Side-chain replacements in a minibinder directed at an archaeal tetratricopeptide repeat protein

The target was an archaeal tetratricopeptide repeat protein, or possibly one domain of it. Its site was largely helical, with a nonpolar patch bordered by charged side chains. All structures and outcomes described here were computed, and no affinity was measured.

Target sequence: MTGLFGKKSNKKESSVRNQMKELRKLVKDKQYDKAIKVGDGILRKTPHNHDVHFIIGGIYYMRGKLKTALIHFDEALKIGEYDPDVLLLKANAHFKLGQIKDSIASCEKLKEIDPKNKSLKELESKIQQRNKN

Starting sequence of the 94-residue binder: MEVIDLSEFDLPDEALPAFEKVASNLQFAEFRIERIKDEEVREDLEDALDRLVFLFKVLVINADPSDFESQLDYIRSNLKELQEAVEEQLEKEA

Predicted starting complex, target first:
Amino acid sequence: MTGLFGKKSNKKESSVRNQMKELRKLVKDKQYDKAIKVGDGILRKTPHNHDVHFIIGGIYYMRGKLKTALIHFDEALKIGEYDPDVLLLKANAHFKLGQIKDSIASCEKLKEIDPKNKSLKELESKIQQRNKN
Amino acid sequence: MEVIDLSEFDLPDEALPAFEKVASNLQFAEFRIERIKDEEVREDLEDALDRLVFLFKVLVINADPSDFESQLDYIRSNLKELQEAVEEQLEKEA
């Protein structure tokens, strides 16, 4: 995986950059409610910001609010490229919601990018077992 | 301040050594990043590490124990790439 540096350097706006630094610090400090508020502020300026949707989606995912997390993961994926982290979380969220068809779709996209992903193989196995039971 | 507090995850005792090793490697990466002199590169790598730590928390907190090995493998792979970038930069600055 080589996408760490390529995922986010597309746009520079002084205000948005400063808000992103604040957001990342809040997440690092586990201040998730404040992080969501700051993230919402960034999204008013840049509605499709991939990193903000990834972060907010991840926070809702940790809180068990999977439908809300999926909205954000879908927005993150609109800004252009497949992100294997987002696709994995999306596949897991759909699986936990019993939305097996959508989980499979996300797994297929993830397989194109990272075919050796062990988390992908484990999820595929669980999908297979759920369909038999 | 530790990069990850494993007590938050209610991990079974038999899983702790593998998780502790990954957490220790994440912490080591943070210490190495702090030594980078180029501020812009250091900040970018700090952001990458913070993202990886966040991803680790998101993957683990809702994981079935049967997923632990594969999720640790995914994190290790991403951390290896990050560590390679960090060490390449440090060697360049030496």

In the starting model, binder helix 2 laid Phe54, Leu55, Val58, Leu59 and Ile61 across a target surface that included Phe54, Ile55, Gly58, Met62, Leu88 and Leu89. Both chains had a Phe54. Binder helix 3 ran beside target Asn117, Lys118, Ser119 and Glu122. Each candidate carried several binder replacements and was compared with the parent sequence, meaning the best design up to that point.

Candidate 1 combined L45Y, D47E and Y74H, and ranked higher than the starting sequence. In helix 3, binder Tyr74 had packed against target Asp85, Leu88 and Asn117 and hydrogen-bonded to Asp85. The smaller histidine, which has two polar ring nitrogens, hydrogen-bonded to both Asp85 and Asn117 while still touching Leu88, a plausible fit for this partly polar spot. Binder Glu47 preserved the salt bridge to target Arg24, and position 45 had no lasting contact in either form. All three replacements were carried forward.

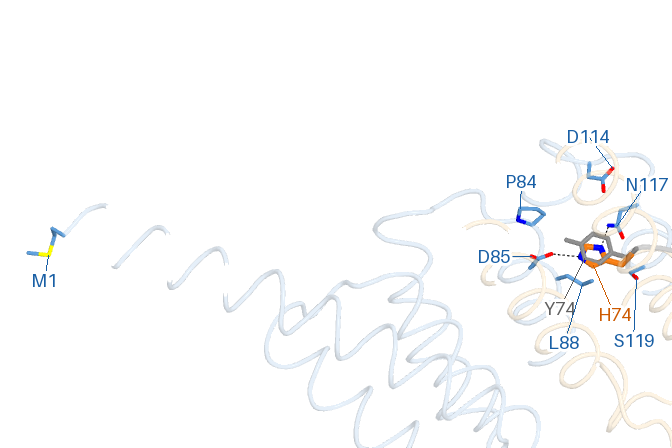
Y74H near target Asp85, Leu88 and Asn117, with the old side chain in gray, the new one in orange and target residues in blue. Only one of the repeated predictions is pictured each time, with dashes for its possible hydrogen bonds; the text follows the consensus of the predictions, so the two can differ.

Candidate 2, with R51F, L55I and Q71V, was computed to be strongly unfavorable. In helix 2, binder Arg51 had formed salt bridges with target Asp83 and Asp85 and leaned on target Phe54, whereas phenylalanine held no contact. Binder Ile55 kept the leucine's partners, and Val71 gave up only marginal contacts. The missing positive charge beside the aspartates was the likeliest cause.

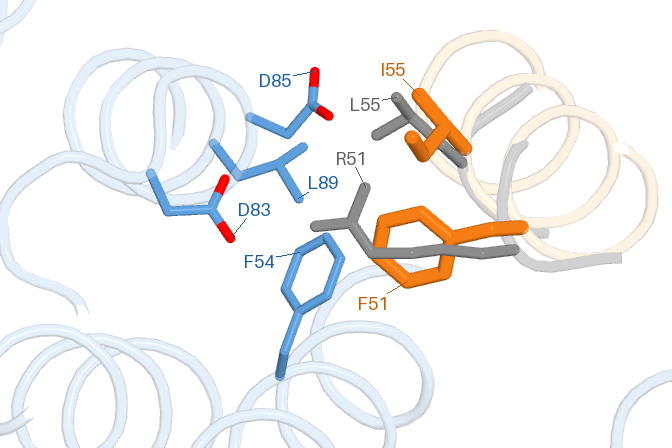
R51F and L55I beside target Phe54, Asp83, Asp85 and Leu89.

The replacements in candidate 3 were F19L, F54R and D73E; the modelled interaction became far weaker, and the binder could not be placed reliably. Binder Phe54 had sat among target Val27, Phe54, Ile55, Gly58, Ile59 and Met62, a nonpolar pocket that would poorly accommodate arginine's charge. Binder Phe19 had lain outside the interface, and Asp73 had paired with target Lys118.

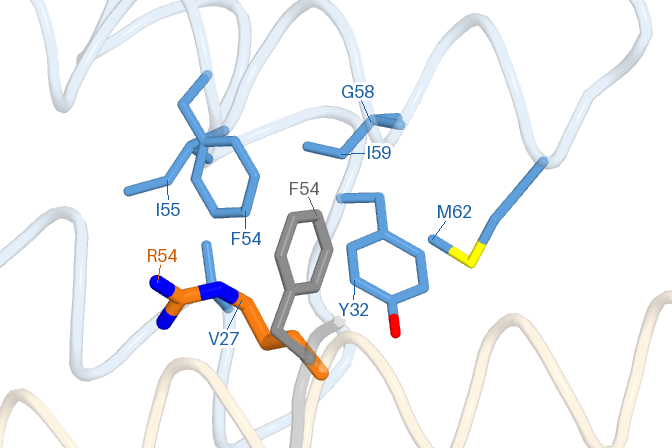
F54R, overlaid on the earlier design's pose, among target Val27, Phe54, Ile55 and Met62.

E8Y, L55W, V58M and H74F together ranked candidate 4 much lower, with no dependable model of the complex. In the parent sequence, Leu55 had rested on target Phe54 and Asp85, and Val58 on target Gly58, Tyr61, Met62 and Leu89, so larger side chains may have crowded this region. The new aromatic residues also could not reproduce the salt bridge from binder Glu8 to target Lys30 or the hydrogen bonds of binder His74.

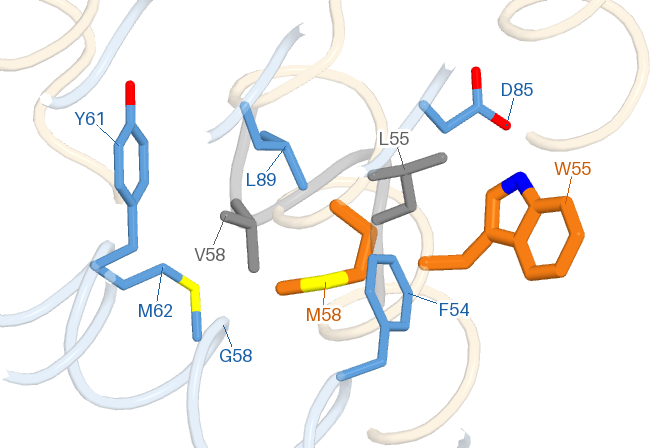
V58M and L55W near target Phe54, Gly58, Met62 and Leu89.

Candidate 5 carried E47D, E69D and S70G, which were predicted to boost binding. Binder position 47 returned to aspartate, still paired with target Arg24. In helix 3, Asp69 packed against target Lys118, where glutamate had made no persistent contact, although it also neared the like-charged Glu122. Binder Ser70 had touched target Lys118 and Ser119 and bonded through its backbone to Ser119; glycine instead made a backbone hydrogen bond to Glu122. Removing the side chain may have let the helix sit closer, offsetting a lost salt bridge between binder Asp73 and target Lys118. This candidate became the parent sequence.

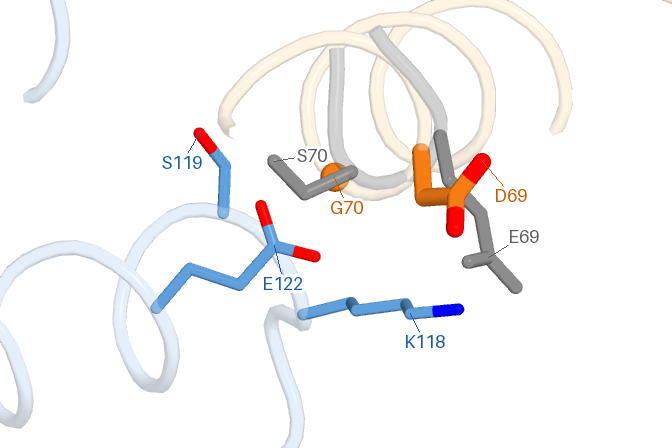
S70G and E69D beside target Lys118, Ser119 and Glu122.

With V58I, F68Y, G70S and H74Y, candidate 6 ranked lower. Binder Ile58 kept the valine's partners, and position 68 stayed clear of the target. Binder Ser70 traded the backbone bond to target Glu122 for one to Ser119, and Tyr74 packed against target Asn117 without hydrogen-bonding to it. Binder Leu55 and Leu59 also lost nonpolar contacts, suggesting a less snug fit along helix 2.

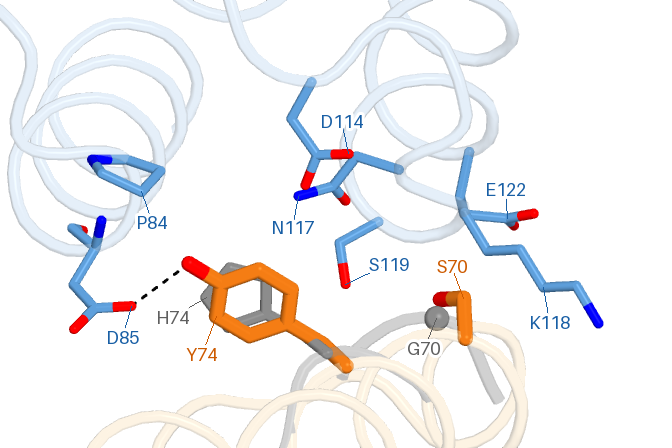
H74Y and G70S near target Asp85, Asn117, Ser119 and Glu122.

Candidate 7 introduced E43Q, R51H and F54P, a set predicted to be severely deleterious that left the binder's placement uncertain. Proline lacks a backbone amide hydrogen and could have distorted helix 2 while vacating the pocket of binder Phe54. Histidine, short and mostly neutral, was a poor stand-in for binder Arg51 at the target aspartates. Binder Glu43 had only grazed target Lys21.

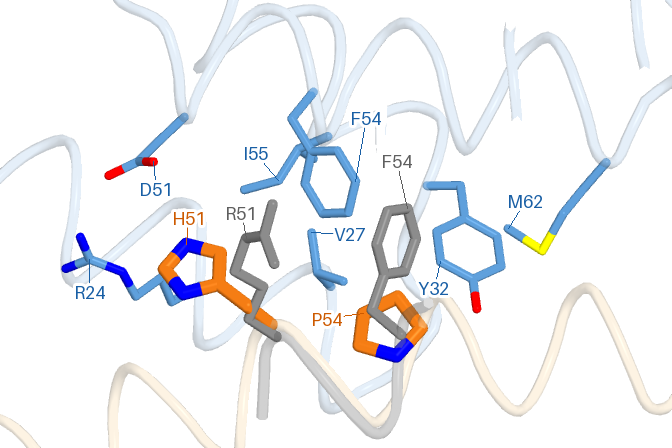
F54P and R51H, superimposed on the earlier design's pose, near target Val27, Asp51, Phe54 and Ile55.

For candidate 8, bearing K57F, I61A, G70E and D73E, the modelled interaction was much weaker. Glutamate in place of binder Gly70 pressed against target Lys118 and Glu122, adding bulk and a negative charge next to the latter. Binder Phe57 packed on target Lys30, while Ala61 and Glu73 retained their contacts with target Met62 and Lys118, respectively. Repulsion at position 70 was a plausible contributor, as was the loss of a hydrogen bond from binder Asn62 to the backbone of target Met62.

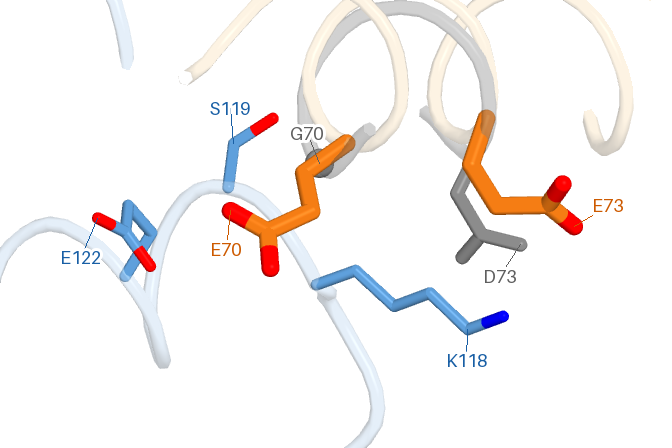
G70E and D73E beside target Lys118, Ser119 and Glu122.

Candidate 9 comprised K57R, I61V, Q71I and E87Q and was computed to be favorable. Binder Lys57 had merely brushed the target, whereas arginine packed against target Lys30 despite their shared charge. Binder Val61 stayed on target Met62, and Gln87 remained away from the interface. Replacing the loosely engaged binder Gln71 with isoleucine brought a backbone hydrogen bond to target Ser119, perhaps by adjusting how helix 3 sat. No replacement could be credited alone, and all four entered the parent sequence.

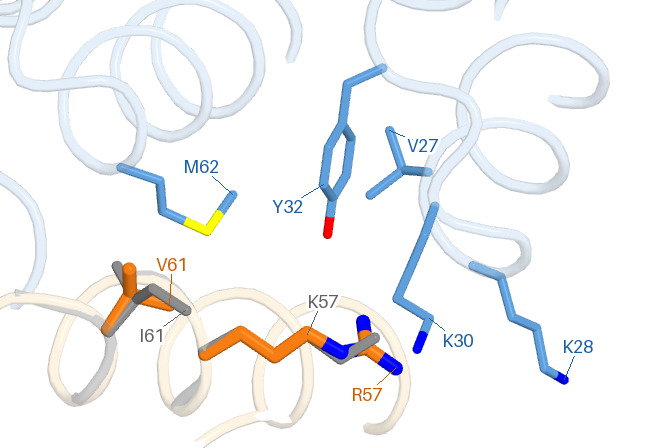
K57R and I61V near target Lys30, Tyr32 and Met62.

R57K, L59F, V61I and H74Y, in candidate 10, were predicted to diminish binding. Binder Lys57 withdrew from target Lys30, and Tyr74 lacked histidine's hydrogen bond to target Asn117 and its contact with Leu88. Binder Phe59 and Ile61 kept their predecessors' partners, but binder Asn62 lost its bond to the target Met62 backbone. New peripheral salt bridges apparently did not compensate.

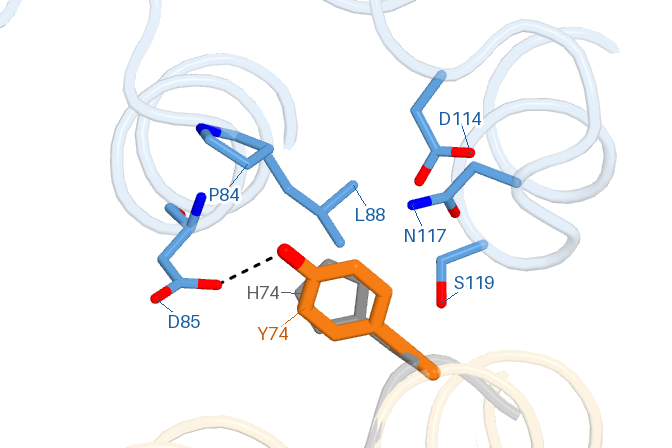
H74Y among target Asp85, Leu88 and Asn117.

Candidate 11 contained E46K, R51Q and F54R and ranked far lower, yielding no trustworthy binding geometry. Binder Glu46 had only skimmed target Lys28. The other replacements removed the charge facing target Asp83 and Asp85 and introduced one at the nonpolar pocket, and either could have unseated helix 2.

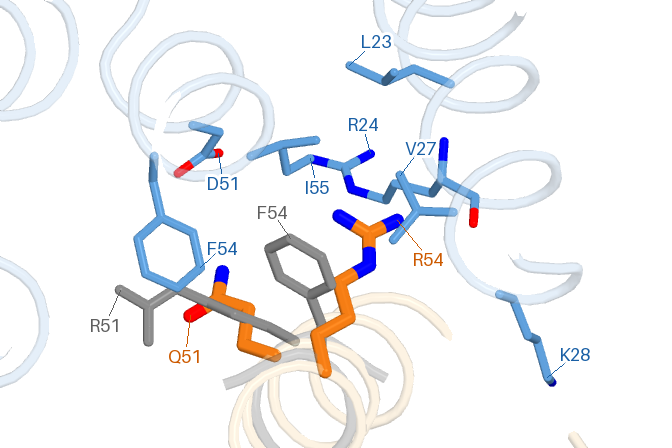
F54R and R51Q, laid onto the earlier design's pose, near target Val27, Asp51, Phe54 and Ile55.

In candidate 12, D47Y, V58W, G70N and H74W greatly weakened the modelled interaction. The binder shifted, with its Tyr47 contacting target Asp51 in place of the salt bridge to Arg24, and its Asn70 keeping the backbone bond to target Ser119 but not to Glu122. Binder Trp74 reached target Pro84 and Leu110, and Trp58 spread onto target Phe54 and Ile55. Binder Phe54 meanwhile lost touch with target Phe54 and Ile59, suggesting that added bulk had displaced existing packing.

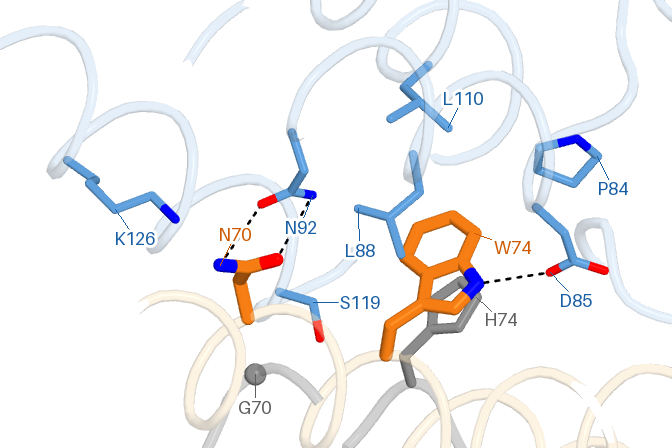
H74W and G70N near target Pro84, Asp85, Leu88, Leu110 and Ser119.

Candidate 13 brought together V58I, V61I and H74Y, which were predicted to be about neutral, and the parent sequence was retained. Both isoleucines kept the valines' partners. Binder Tyr74 hydrogen-bonded to target Asp85 and packed on Leu88 and Asn117, while binder Phe54 and Arg57 gained contacts with target Tyr32. Tyrosine at position 74 could therefore be tolerated, at least in this combination.

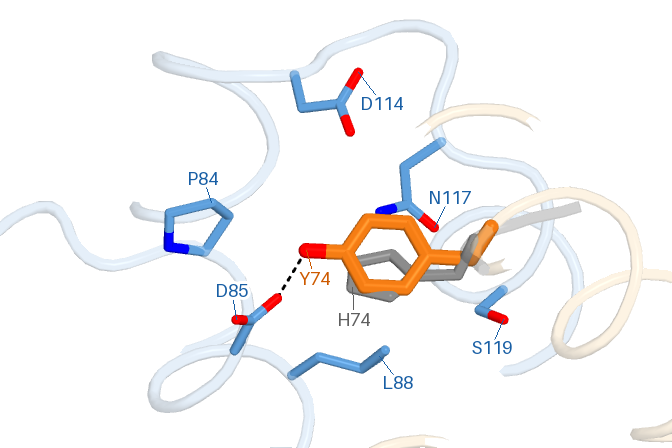
H74Y beside target Asp85, Leu88 and Asn117.

F54I, L59W and S66N were computed to be highly unfavorable in candidate 14. Binder Ile54 still touched target Val27, Phe54 and Ile55 but no longer reached Gly58, Ile59 or Met62, so a smaller nonpolar residue seemed to underfill the pocket. Binder Trp59 added target Asn92 to the leucine's contacts, and Asn66 lost the serine's faint ones. Binder Val58 also came away from target Gly58.

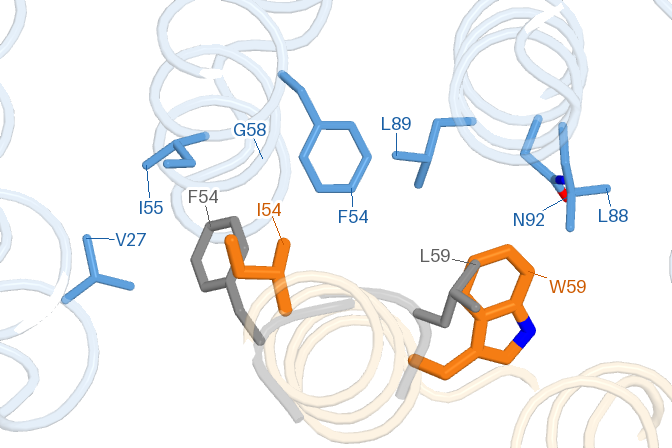
F54I and L59W near target Val27, Phe54, Ile55, Leu88 and Leu89.

Candidate 15, carrying L59K, V61N and D73F, ranked below the parent sequence. Binder Leu59 had packed against target Leu88 and Leu89, which lysine scarcely reached, consistent with a charged group being ill suited to that surface. Binder Asn61 and Phe73 still touched target Met62 and Lys118, respectively, but the hydrogen bonds from binder Asn62 to target Met62 and from binder Ile71 to target Ser119 disappeared.

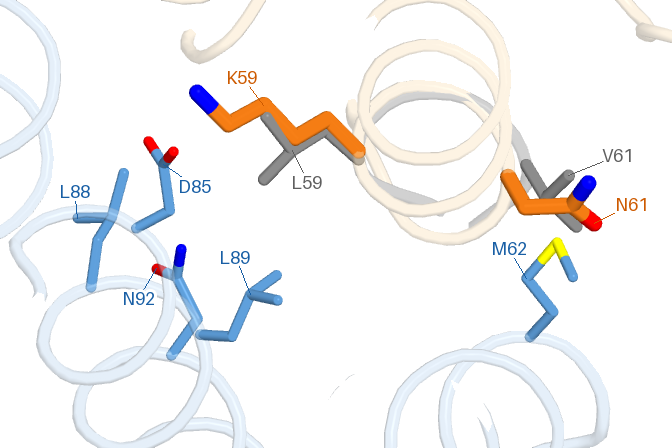
L59K and V61N near target Met62, Leu88 and Leu89.

The modelled interaction of candidate 16, with D69E, G70S, I71Q and H74Y, was weaker. These replacements returned helix 3 to its starting residues. Binder Glu69 left target Lys118, Ser70 lacked the backbone bond to target Glu122, Gln71 lacked that to Ser119, and Tyr74 lacked the bond to Asn117. Although binder Asp73 regained its salt bridge, the comparison supported the helix 3 changes as a group.

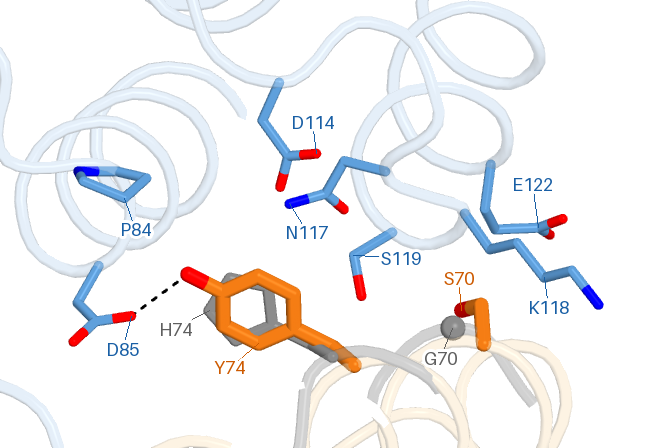
H74Y and G70S beside target Asp85, Asn117, Lys118 and Glu122.

Candidate 17 joined R57K, V61I and G70S and was predicted to be deleterious. Binder Lys57 made only glancing contacts, and Ile61 stayed on target Met62. Binder Ser70 packed against target Lys118, Ser119 and Glu122, yet its backbone bond to Glu122 was lost, along with neighboring contacts of binder Asp69 and Ile71. Even a small side chain there may have held helix 3 away.

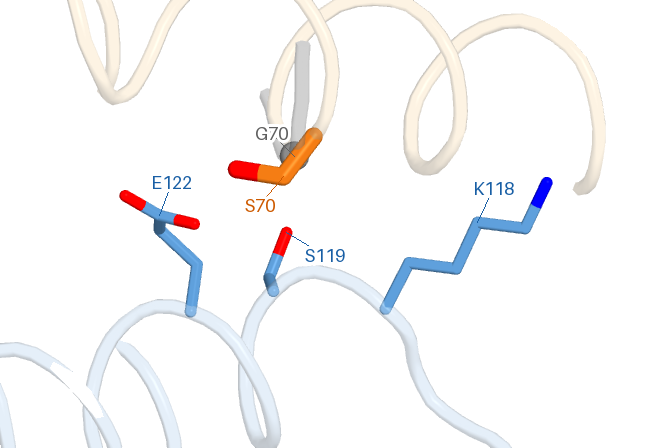
G70S against target Lys118, Ser119 and Glu122.

With E43V, F54W, D67Y and D73E, candidate 18 ranked much lower. Binder Trp54 kept all the phenylalanine's partners and added target Tyr32, while Val43 made no stable contact. Binder Tyr67 exchanged a salt bridge with target Lys126 for contacts around Ala91, Phe95 and Ser103, and Glu73 moved toward target Asn117 and Ser119. Helix 3 may have been repositioned, but the contacts did not clearly explain so large a decline.

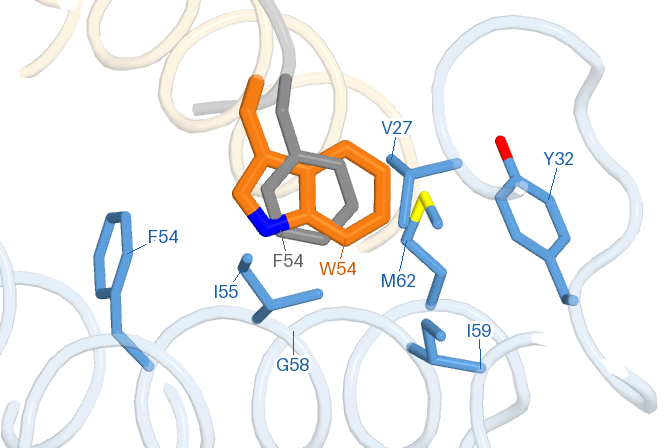
F54W among target Val27, Tyr32, Phe54, Ile55 and Met62.

Candidate 19 combined R57K, V61I, I71Q and H74Y, which were predicted to diminish binding sharply. Binder Lys57 stayed near the like-charged target Lys30 without packing on it, and Ile61 remained on target Met62. Binder Gly70 and Gln71 both lost backbone bonds to target Ser119, and Tyr74 bonded to target Asp85 but not Asn117. Because V61I and H74Y had been tolerated alongside V58I in candidate 13, the reversions at positions 57 and 71 were the likelier causes.

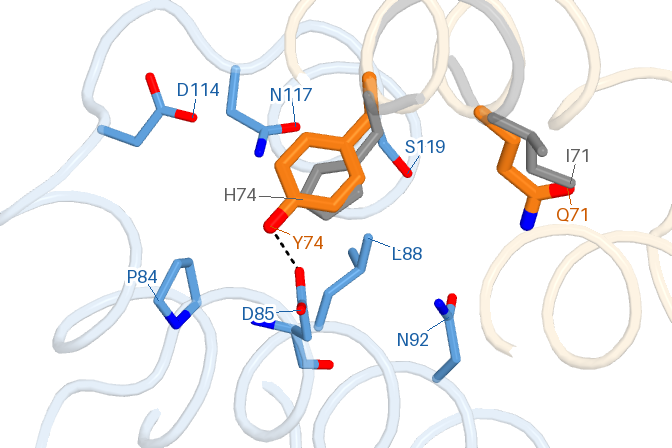
H74Y and I71Q near target Asp85, Leu88, Asn117 and Ser119.

The best design overall was candidate 9, which had a confidently predicted interface and ranked far above the starting sequence. It differed from the start by L45Y, K57R, I61V, E69D, S70G, Q71I, Y74H and E87Q.

Final binder sequence: MEVIDLSEFDLPDEALPAFEKVASNLQFAEFRIERIKDEEVREDYEDALDRLVFLFRVLVVNADPSDFDGILDHIRSNLKELQEAVQEQLEKEA

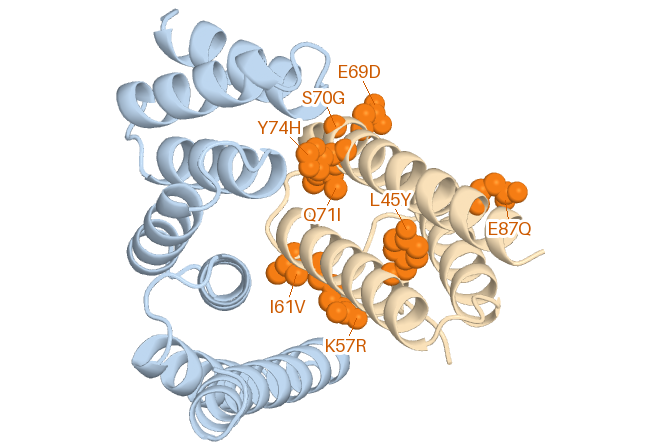
The final complex, with the target in pale blue, the binder in pale orange and side chains that differ from the start as orange spheres.

Taken together, the predictions favored a nonpolar face on binder helix 2, with Phe54 in the pocket lined by target Val27, Ile55 and Met62, and moderately sized aliphatic residues at positions 55, 58, 59 and 61. Around that face they favored binder Arg51 opposite target Asp83 and Asp85, acidic residues opposite target Arg24 and Lys28, Arg57 against target Lys30, and Asn62 bonded to the target backbone. In helix 3 they favored Asp69, Gly70 and Ile71 beside target Lys118, Ser119 and Glu122, plus a hydrogen-bonding ring at position 74, either histidine or, in one combination, tyrosine. They argued against replacing binder Phe54 or Arg51, placing tryptophan or charge in the nonpolar face, and adding a side chain at position 70, although each preference was inferred from replacements made in groups.